Antibody variants against a sponge galactose-binding lectin

A loop tryptophan, with an aspartate beside it and an arginine nearby, marks this site on the galactose-binding lectin of Chondrilla caribensis. All structures and outcomes here are computed predictions, and none is a laboratory measurement.

Target sequence: TYAEVESFGVGQSATAVYTAPGDGRDLNITIDADGGYVIHMDYRFDWGGNPSTGKPWEDILILNSKPAQTWGPQQHVNNFYFTPGTHVTLGDKSNDGHFAIIADGIQVATYDHRLPVNSVKEVKFSTTAGSGTDIWDLLLLP

Starting antibody Fv: VH: EVTLKESGPALVKPTQTLTLTCTFSGFSLPISGPAFGWIRQPPGKALEWLANIYSDDDKYYNPSLKNRLTISKDTSKNQVVLTMTNMDPVDTATYYCARLGSRIFDVWGQGTMVTVSS VL: DIQMTQSPSSLSASVGDRVTITCLASEDIEIKLAWYQQKPGKAPKLLIYAADLLESGVPSRFSGSGSGTDYTLTISSLQPEDFATYYCQQDYDLLATFGGGTKVEIK

This is the structural model for those sequences.
Amino acid sequence: TYAEVESFGVGQSATAVYTAPGDGRDLNITIDADGGYVIHMDYRFDWGGNPSTGKPWEDILILNSKPAQTWGPQQHVNNFYFTPGTHVTLGDKSNDGHFAIIADGIQVATYDHRLPVNSVKEVKFSTTAGSGTDIWDLLLLP
Amino acid sequence: EVTLKESGPALVKPTQTLTLTCTFSGFSLPISGPAFGWIRQPPGKALEWLANIYSDDDKYYNPSLKNRLTISKDTSKNQVVLTMTNMDPVDTATYYCARLGSRIFDVWGQGTMVTVSS
Amino acid sequence: DIQMTQSPSSLSASVGDRVTITCLASEDIEIKLAWYQQKPGKAPKLLIYAADLLESGVPSRFSGSGSGTDYTLTISSLQPEDFATYYCQQDYDLLATFGGGTKVEIK
């Protein structure tokens, strides 16, 4: 599922509202701007780490960018998890020099900008929310 | 502890239908349940993915084999079932079931060898 | 369909050697790649997911790298228990394509 926006600059935020899958399908959010992915967010659910298996929580959010057609280093966030089958939010807010990564209204990480965000007039917000995943809303706030 | 165990016939004649059952345990999932897949490996050859089934009963098949494959799940019996029609000697392989963790296979069964010969 | 090409198909190395295995995808799979180890007579075992994340319990001598279409599994100091066949698998789409495998033999 894709959404296009007119602009995405410093001070703006983008938030996806989903039903969290719990069956091996990941959640992806990409802000796609001129010249590459400004941020790519990949939330991977790990059955071995959820409460139903008794193992420690091992779900992971992977953050990256693709400047100049080349993926950068991964940044990992492993301090939260989504409960399968619930409505969740995952998004980012562009600040001066970094994104605040927000899960269910709580900031879980920061991510330094690797591509300019304030020069972009149009961004493409996409997810890999294919079959079996409901996207309820895509919120862009000024 | 999560375990998976494949069961089914060790010998099948050409043209027959193969039915394999994967029995799983160690899961305590109240709502959606886990996702599972089947992978086979002919003797001395590479792994070949066959089919996946997700918690919402969404299913995906290897395109080269999809006319011959059916995957289903019986959560009341903790089972995933693979049916493969019109077996041929080239289908001789070890068949594995596996659990999907974020589209990767993080827990595997021990595999069951199926020989197809006249 | 996404095609996965592994190289080499086999290699021999001594204990302590650094071993490198390559996996090429036919299109950009956005780091959505796993590595598995399979010892003779046994089921495959997940080593690495998302190109560079080690599965719990996997020794730190194993590492993954790469992005786009080119991915690498490295064993920094080969051990006798690392004799196995290694497979890559893309998880970009829902059609779990495996590479052809790389057999690692210990001298």

Numbering is sequential along each chain. Initially the heavy chain meets target Asp23, Arg25, Arg44 and Trp47, while the light chain extends across to target Trp71, Gln74 and His76. Each variant is built on the reference, the best design so far, and compared with it.

1. What happens with heavy-chain Gly33→Ile and Leu100→Trp? Both original residues merely graze target Asp23 and its surroundings. Result: The variant comes out behind in the prediction. The larger side chains still only brush target Asp23, and heavy-chain Ser55 loses its hydrogen bonds to that residue, suggesting that the bulk displaces a neighbouring loop.

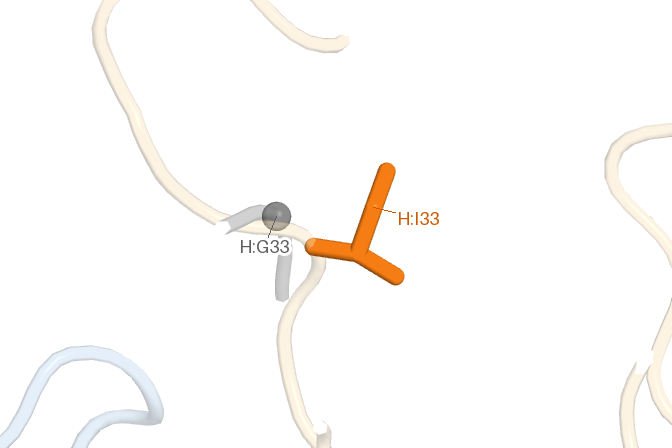
Heavy-chain Gly33→Ile, with the old residue gray and the new orange; target residues, blue in close-ups, are too distant to appear. Dashes in these pictures mark polar contacts in a single prediction; the description keeps to bonds found in a majority of the models.

2. How does heavy-chain Gly101→Thr fare, where the CDR-H3 glycine lightly touches target Gly24 and Phe45? Result: It underperforms in silico. Threonine rests against target Asp46 and Trp47, but the next two heavy-chain residues lose backbone hydrogen bonds to target Arg44 and Gly24. Glycine may permit a loop shape that a branched side chain resists.

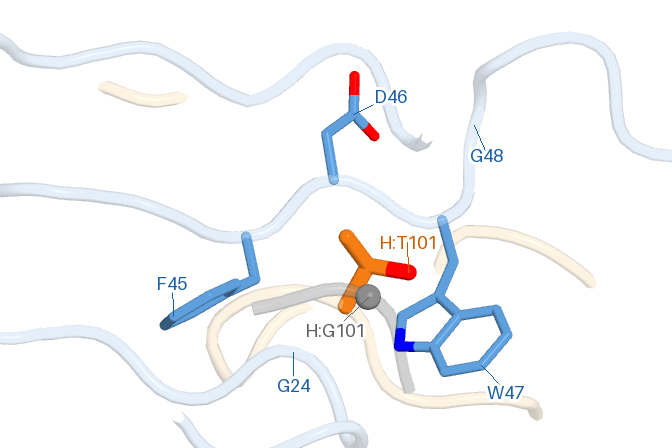
Heavy-chain Gly101→Thr with target Gly24, Phe45, Asp46 and Trp47.

3. What about heavy-chain Gly33→Thr with Ser102→Tyr? The glycine skims target Gly22, Asp23 and Trp47, while the serine's backbone hydrogen-bonds to target Gly24, Arg44 and Phe45. Result: The pair is predicted to be deleterious. No reliable binding arrangement emerges, so contacts cannot tell us which swap is responsible.

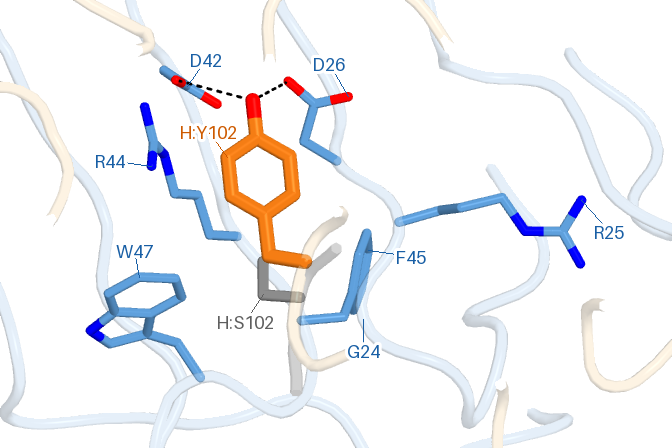
Heavy-chain Ser102→Tyr with target Gly24, Arg44 and Phe45.

4. Heavy-chain Ser55 hydrogen-bonds to target Asp23 through both backbone and side chain, and heavy-chain Gly101 brushes target Gly24 and Phe45. What follows from Ser55→Lys with Gly101→Ile? Result: The swaps are predicted to impair binding severely, and the antibody's placement is uncertain. Losing the short hydroxyl and stiffening CDR-H3 could both contribute.

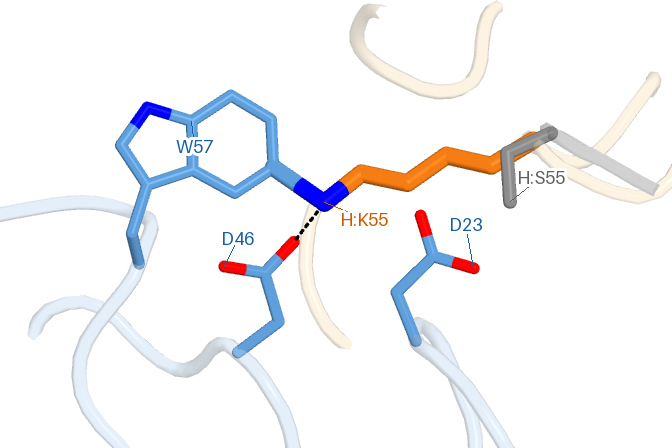
Heavy-chain Ser55→Lys with target Asp23, Asp46 and Trp57, the old binder overlaid on the new pose.

5. Do heavy-chain Ser28→Gly and light-chain Tyr49→Ile matter? The serine just reaches target Ser52, and the tyrosine grazes target Arg44 and Ile60. Result: This variant probably underperforms in silico. The glycine backbone hydrogen-bonds to target Ser52, and the isoleucine skims target Arg44. Any cost may lie elsewhere: heavy-chain Ser102 releases target Arg44, and light-chain Lys32 loses its salt bridge to target Asp42.

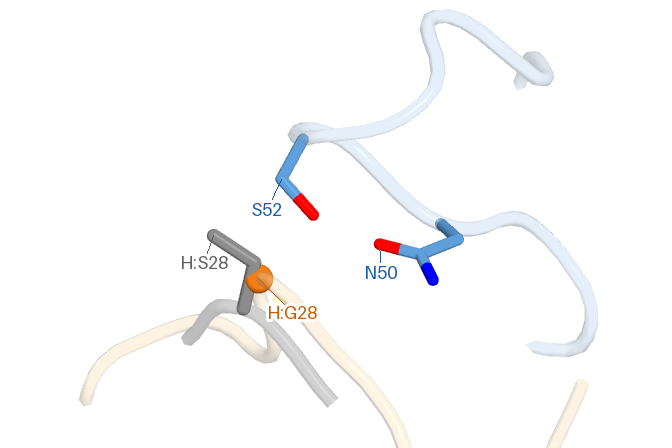
Heavy-chain Ser28→Gly with target Asn50 and Ser52.

6. Heavy-chain Arg99 lies against target Trp47, and light-chain Asp52 hydrogen-bonds to target Gln74. What if Arg99→Leu and Asp52→Tyr remove both charges? Result: The combination is predicted to be neutral. Each new side chain packs against its predecessor's partner. The antibody shifts, and fresh packing on target Phe45, Pro51 and Pro84 may offset lost polar contacts with target Gly24 and Asp26.

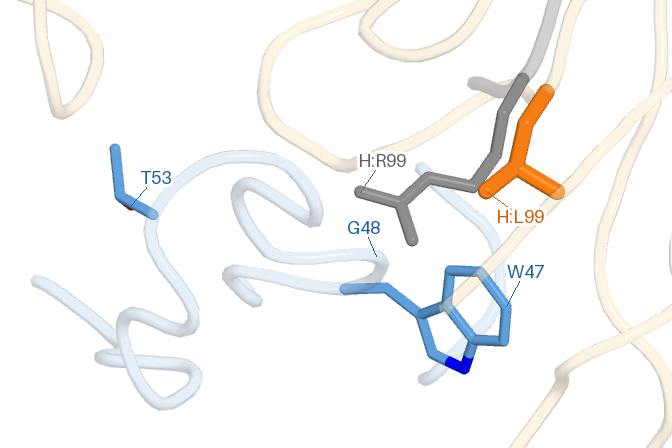
Heavy-chain Arg99→Leu with target Trp47, Gly48 and Thr53.

7. What would you expect from heavy-chain Leu29→Gln and Ala35→Arg? The leucine hardly meets target Ser52, whereas the alanine sits against target Asp23. Result: The variant comes out far behind in the prediction, without a dependable pose. Arginine may crowd the alanine's space, although this pair cannot separate the two effects.

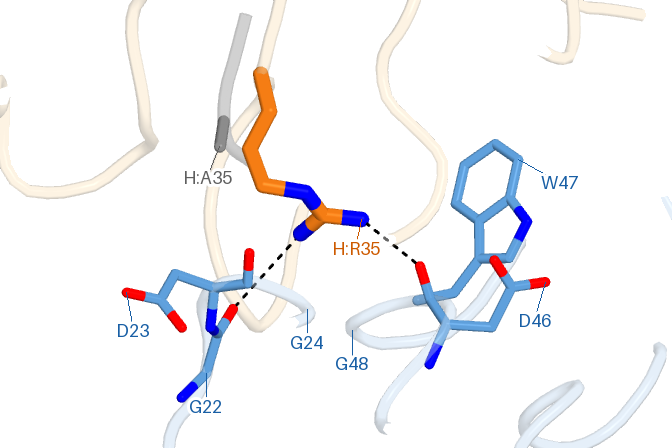
Heavy-chain Ala35→Arg with target Asp23, Asp46 and Trp47.

8. Heavy-chain Ser102 holds target Gly24, Arg44 and Phe45 mainly through its backbone. What does Ser102→His do? Result: It comes out about level in the prediction. Histidine keeps the backbone bond to target Arg44 and hydrogen-bonds to target Phe45 and Asp46. The pose shifts, and lost light-chain contacts with target Asp42 and Gln74 plausibly cancel the gains.

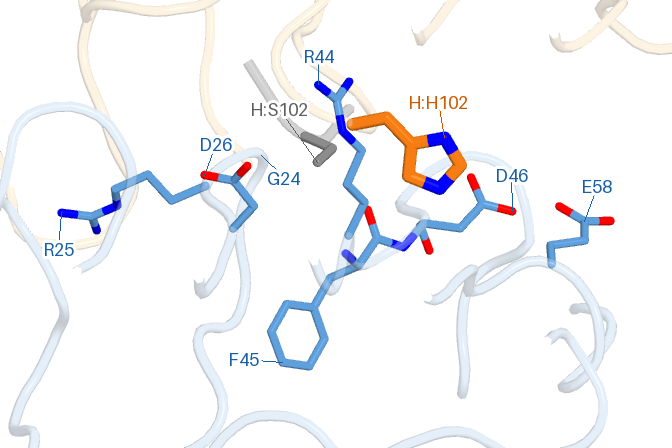
Heavy-chain Ser102→His with target Arg44, Phe45 and Asp46.

9. How do heavy-chain Asp58→Leu and Arg99→Tyr fare? The aspartate grazes target Arg25, and the arginine leans on target Trp47. Result: They are predicted to be strongly deleterious. Two charges disappear, but the modelled complex is too uncertain to supply an explanation.

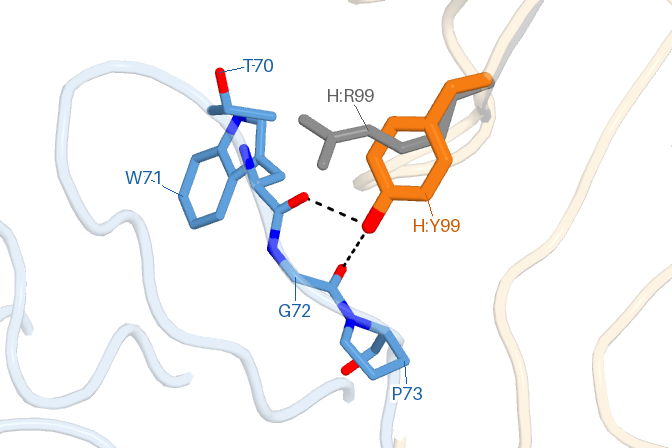
Heavy-chain Arg99→Tyr with target Thr70, Trp71 and Pro73, the old binder overlaid on the new pose.

10. What about heavy-chain Ser102→Gly with Arg103→Tyr? Both original backbones hydrogen-bond to target Gly24, and the arginine forms a salt bridge with target Asp26. Result: The pair is predicted to be deleterious, with some doubt. In a shifted pose, glycine bonds to the backbone of target Asp46, and tyrosine to that of target Gly24, Arg25 and Asp26. These bonds may not repay the lost salt bridge and the loosened CDR-H2 contacts.

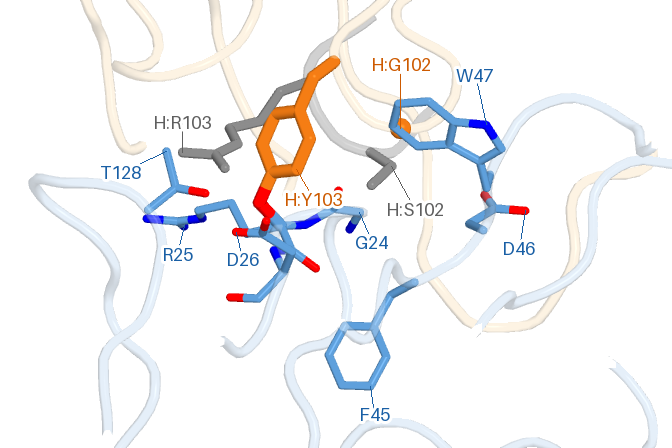
Heavy-chain Ser102→Gly and Arg103→Tyr with target Gly24, Arg25, Asp26 and Asp46.

11. Heavy-chain Leu29 brushes target Ser52, and heavy-chain Gly33 skims target Gly22, Asp23 and Trp47. What do Leu29→Tyr and Gly33→Trp bring? Result: The variant probably comes out behind in the prediction. Tyrosine bonds to the backbone of target Trp47, and tryptophan lies against target Gly22, Trp47, Trp57 and Pro84. Heavy-chain Ala35, Arg99 and Ser102 all lose contacts, so the new packing may come at the old interface's expense.

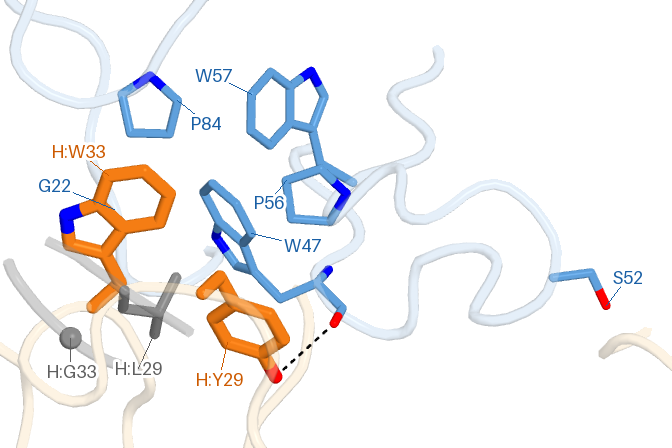
Heavy-chain Leu29→Tyr and Gly33→Trp with target Trp47, Pro56, Trp57 and Pro84.

12. What does heavy-chain Arg99→Leu do alone, replacing the arginine that rests on target Trp47? Result: It underperforms heavily in silico and yields no trustworthy pose. Because variant 6 is neutral, light-chain Asp52→Tyr apparently compensates there, though how is unclear.

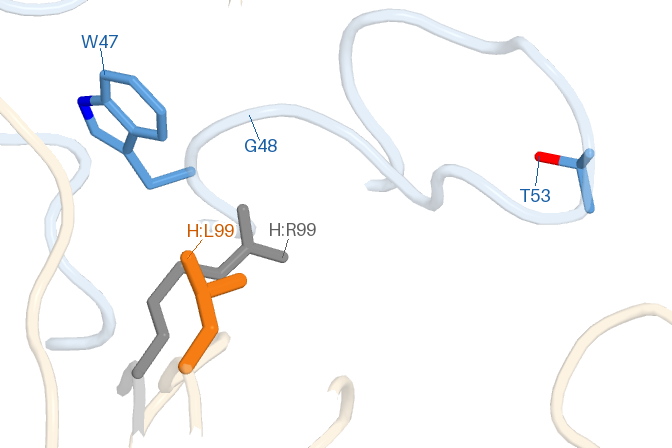
Heavy-chain Arg99→Leu beside target Trp47, Gly48 and Thr53.

13. And heavy-chain Ala35→Arg alone, which puts a positive charge where alanine meets target Asp23? Result: The swap is predicted to impair binding. Arginine bonds to that aspartate's backbone without forming a salt bridge, while heavy-chain Ser55 loses its hydrogen bonds there. The long side chain seems to displace a better partner.

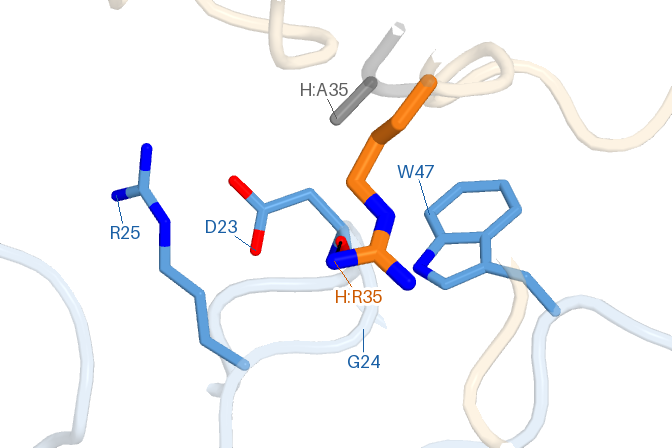
Heavy-chain Ala35→Arg with target Asp23, Gly24 and Arg25.

14. The starting design is still the reference. Heavy-chain Asp106 lies near target Asp46, and light-chain Glu30 hydrogen-bonds to target Tyr37 and rests on target Trp71. What follows from Asp106→Ala with Glu30→Met? Result: The variant comes out far ahead in the prediction and becomes the reference. Alanine makes no lasting contact, while methionine settles against target His40 and Trp71. The antibody shifts, and heavy-chain Arg99 leaves target Trp47 for salt bridges with target Asp46 and Glu58. Relief of repulsion between the aspartates and better nonpolar packing are both plausible causes, but neither swap is tested alone.

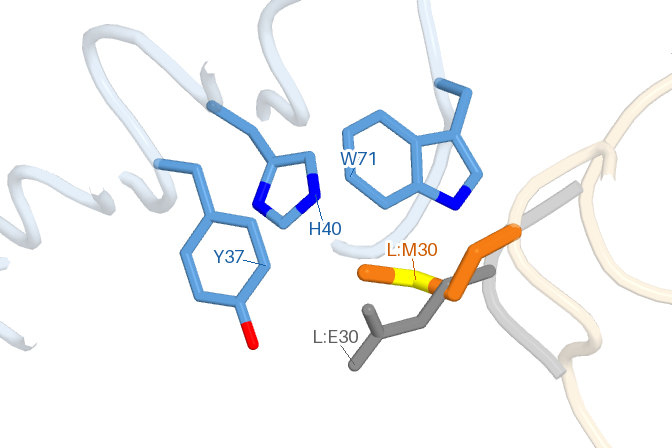
Light-chain Glu30→Met with target Tyr37, His40 and Trp71.

15. In this reference, heavy-chain Ile31 has no stable target contact, and light-chain Glu55 hydrogen-bonds to target Asn50. How do Ile31→Leu and Glu55→Gln compare? Result: They underperform by a wide margin in silico. Neither new residue holds the target, the pose moves, and heavy-chain Arg99 loses its salt bridge to target Glu58. Even conservative swaps can apparently unsettle a polar network.

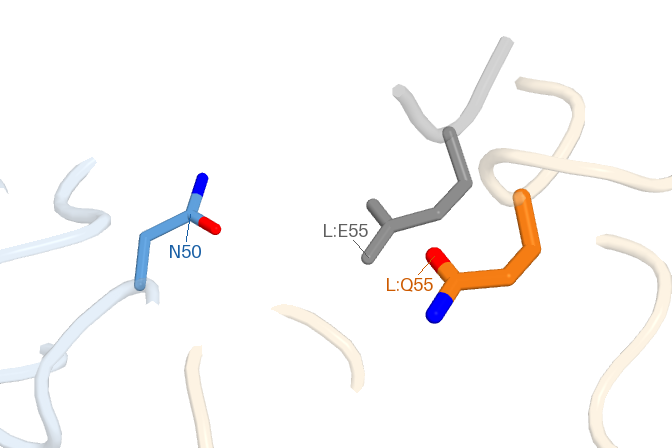
Light-chain Glu55→Gln with target Asn50.

16. What if heavy-chain Asp58→Glu and light-chain Lys32→Arg keep their charges but alter their reach? The originals form salt bridges with target Arg25 and Asp26, respectively. Result: The pair is predicted to be slightly beneficial and is carried forward. Both bridges persist, and the new arginine packs against target Arg44 despite their like charges. Longer reach may help at either position.

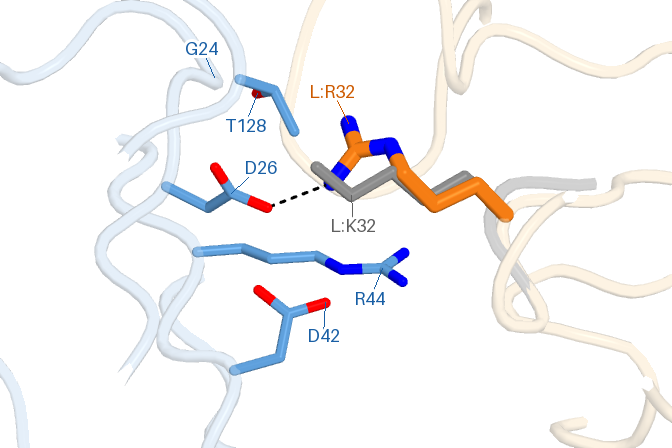
Light-chain Lys32→Arg with target Gly24, Asp26 and Arg44.

17. Heavy-chain Leu29 now rests against target Trp47. What does Leu29→Trp change? Result: It narrowly outperforms the reference in silico and takes its place. Tryptophan keeps that contact and also reaches target Gly22, so its broader ring probably covers a little more surface.

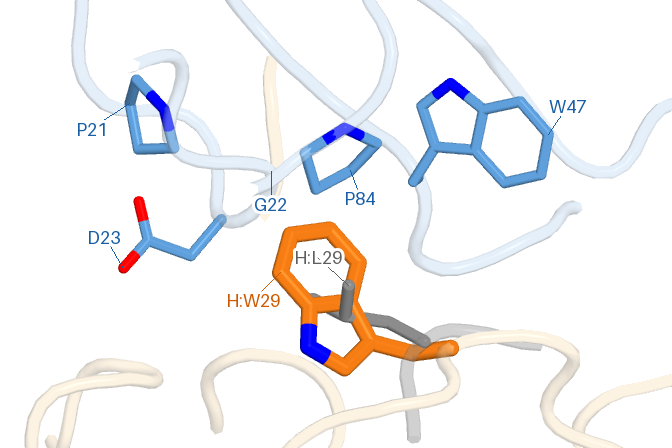
Heavy-chain Leu29→Trp with target Gly22, Trp47 and Pro84.

18. Heavy-chain Ser28 has no persistent target contact. What do you expect of Ser28→Asn? Result: It is predicted to be deleterious, and the reference stands. Asparagine finds no steady partner either. Its neighbours gain contacts with target Trp47 and Pro56, but heavy-chain Ala35 and Ser55 each lose one with target Asp23, suggesting an indirect effect through loop shape.

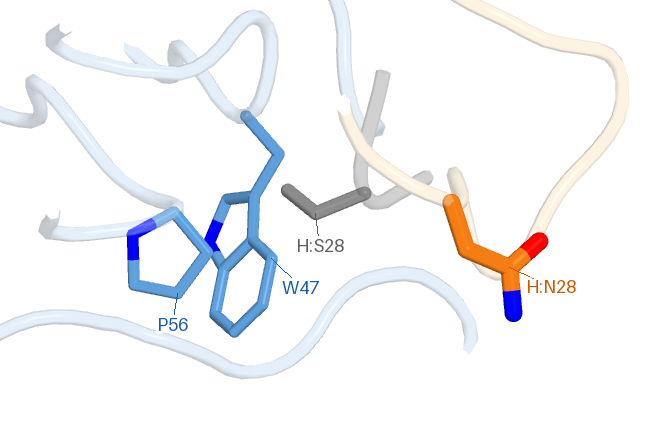
Heavy-chain Ser28→Asn with target Trp47 and Pro56.

The best design is variant 17, far ahead of the start in the prediction and with a confidently modelled interface. It carries heavy-chain Leu29→Trp, Asp58→Glu and Asp106→Ala, plus light-chain Glu30→Met and Lys32→Arg.

Final sequence: VH: EVTLKESGPALVKPTQTLTLTCTFSGFSWPISGPAFGWIRQPPGKALEWLANIYSDDEKYYNPSLKNRLTISKDTSKNQVVLTMTNMDPVDTATYYCARLGSRIFAVWGQGTMVTVSS VL: DIQMTQSPSSLSASVGDRVTITCLASEDIMIRLAWYQQKPGKAPKLLIYAADLLESGVPSRFSGSGSGTDYTLTISSLQPEDFATYYCQQDYDLLATFGGGTKVEIK

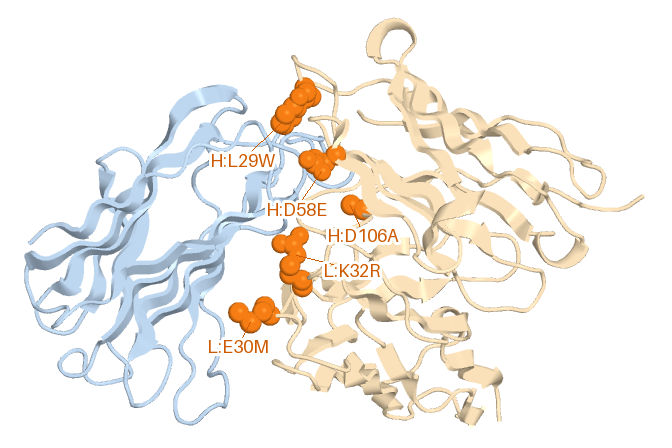
The final complex, with the target pale blue, the binder pale orange and side chains that differ from the start as orange spheres.

What, then, does this target want? The predictions favor positive charge facing target Asp46 and Glu58, supplied by heavy-chain Arg99 and Arg103. The largest gain pairs a small, uncharged residue at heavy-chain 106 with a flexible, nonpolar one at light-chain 30, against target His40 and Trp71. They also favor a basic residue at light-chain 32 for target Asp26 and, modestly, tryptophan at heavy-chain 29 for target Trp47. Small heavy-chain Ala35 and Ser55 suit target Asp23, while light-chain Asp52 and Glu55 hydrogen-bond to target Gln74 and Asn50, respectively.

The predictions argue against enlarging heavy-chain Ala35 or Gly101, replacing heavy-chain Arg99 with leucine alone, and, on paired evidence only, enlarging heavy-chain Gly33. Above all, they discourage adding contacts at the expense of the hydrogen bonds between heavy-chain Ser55 and target Asp23.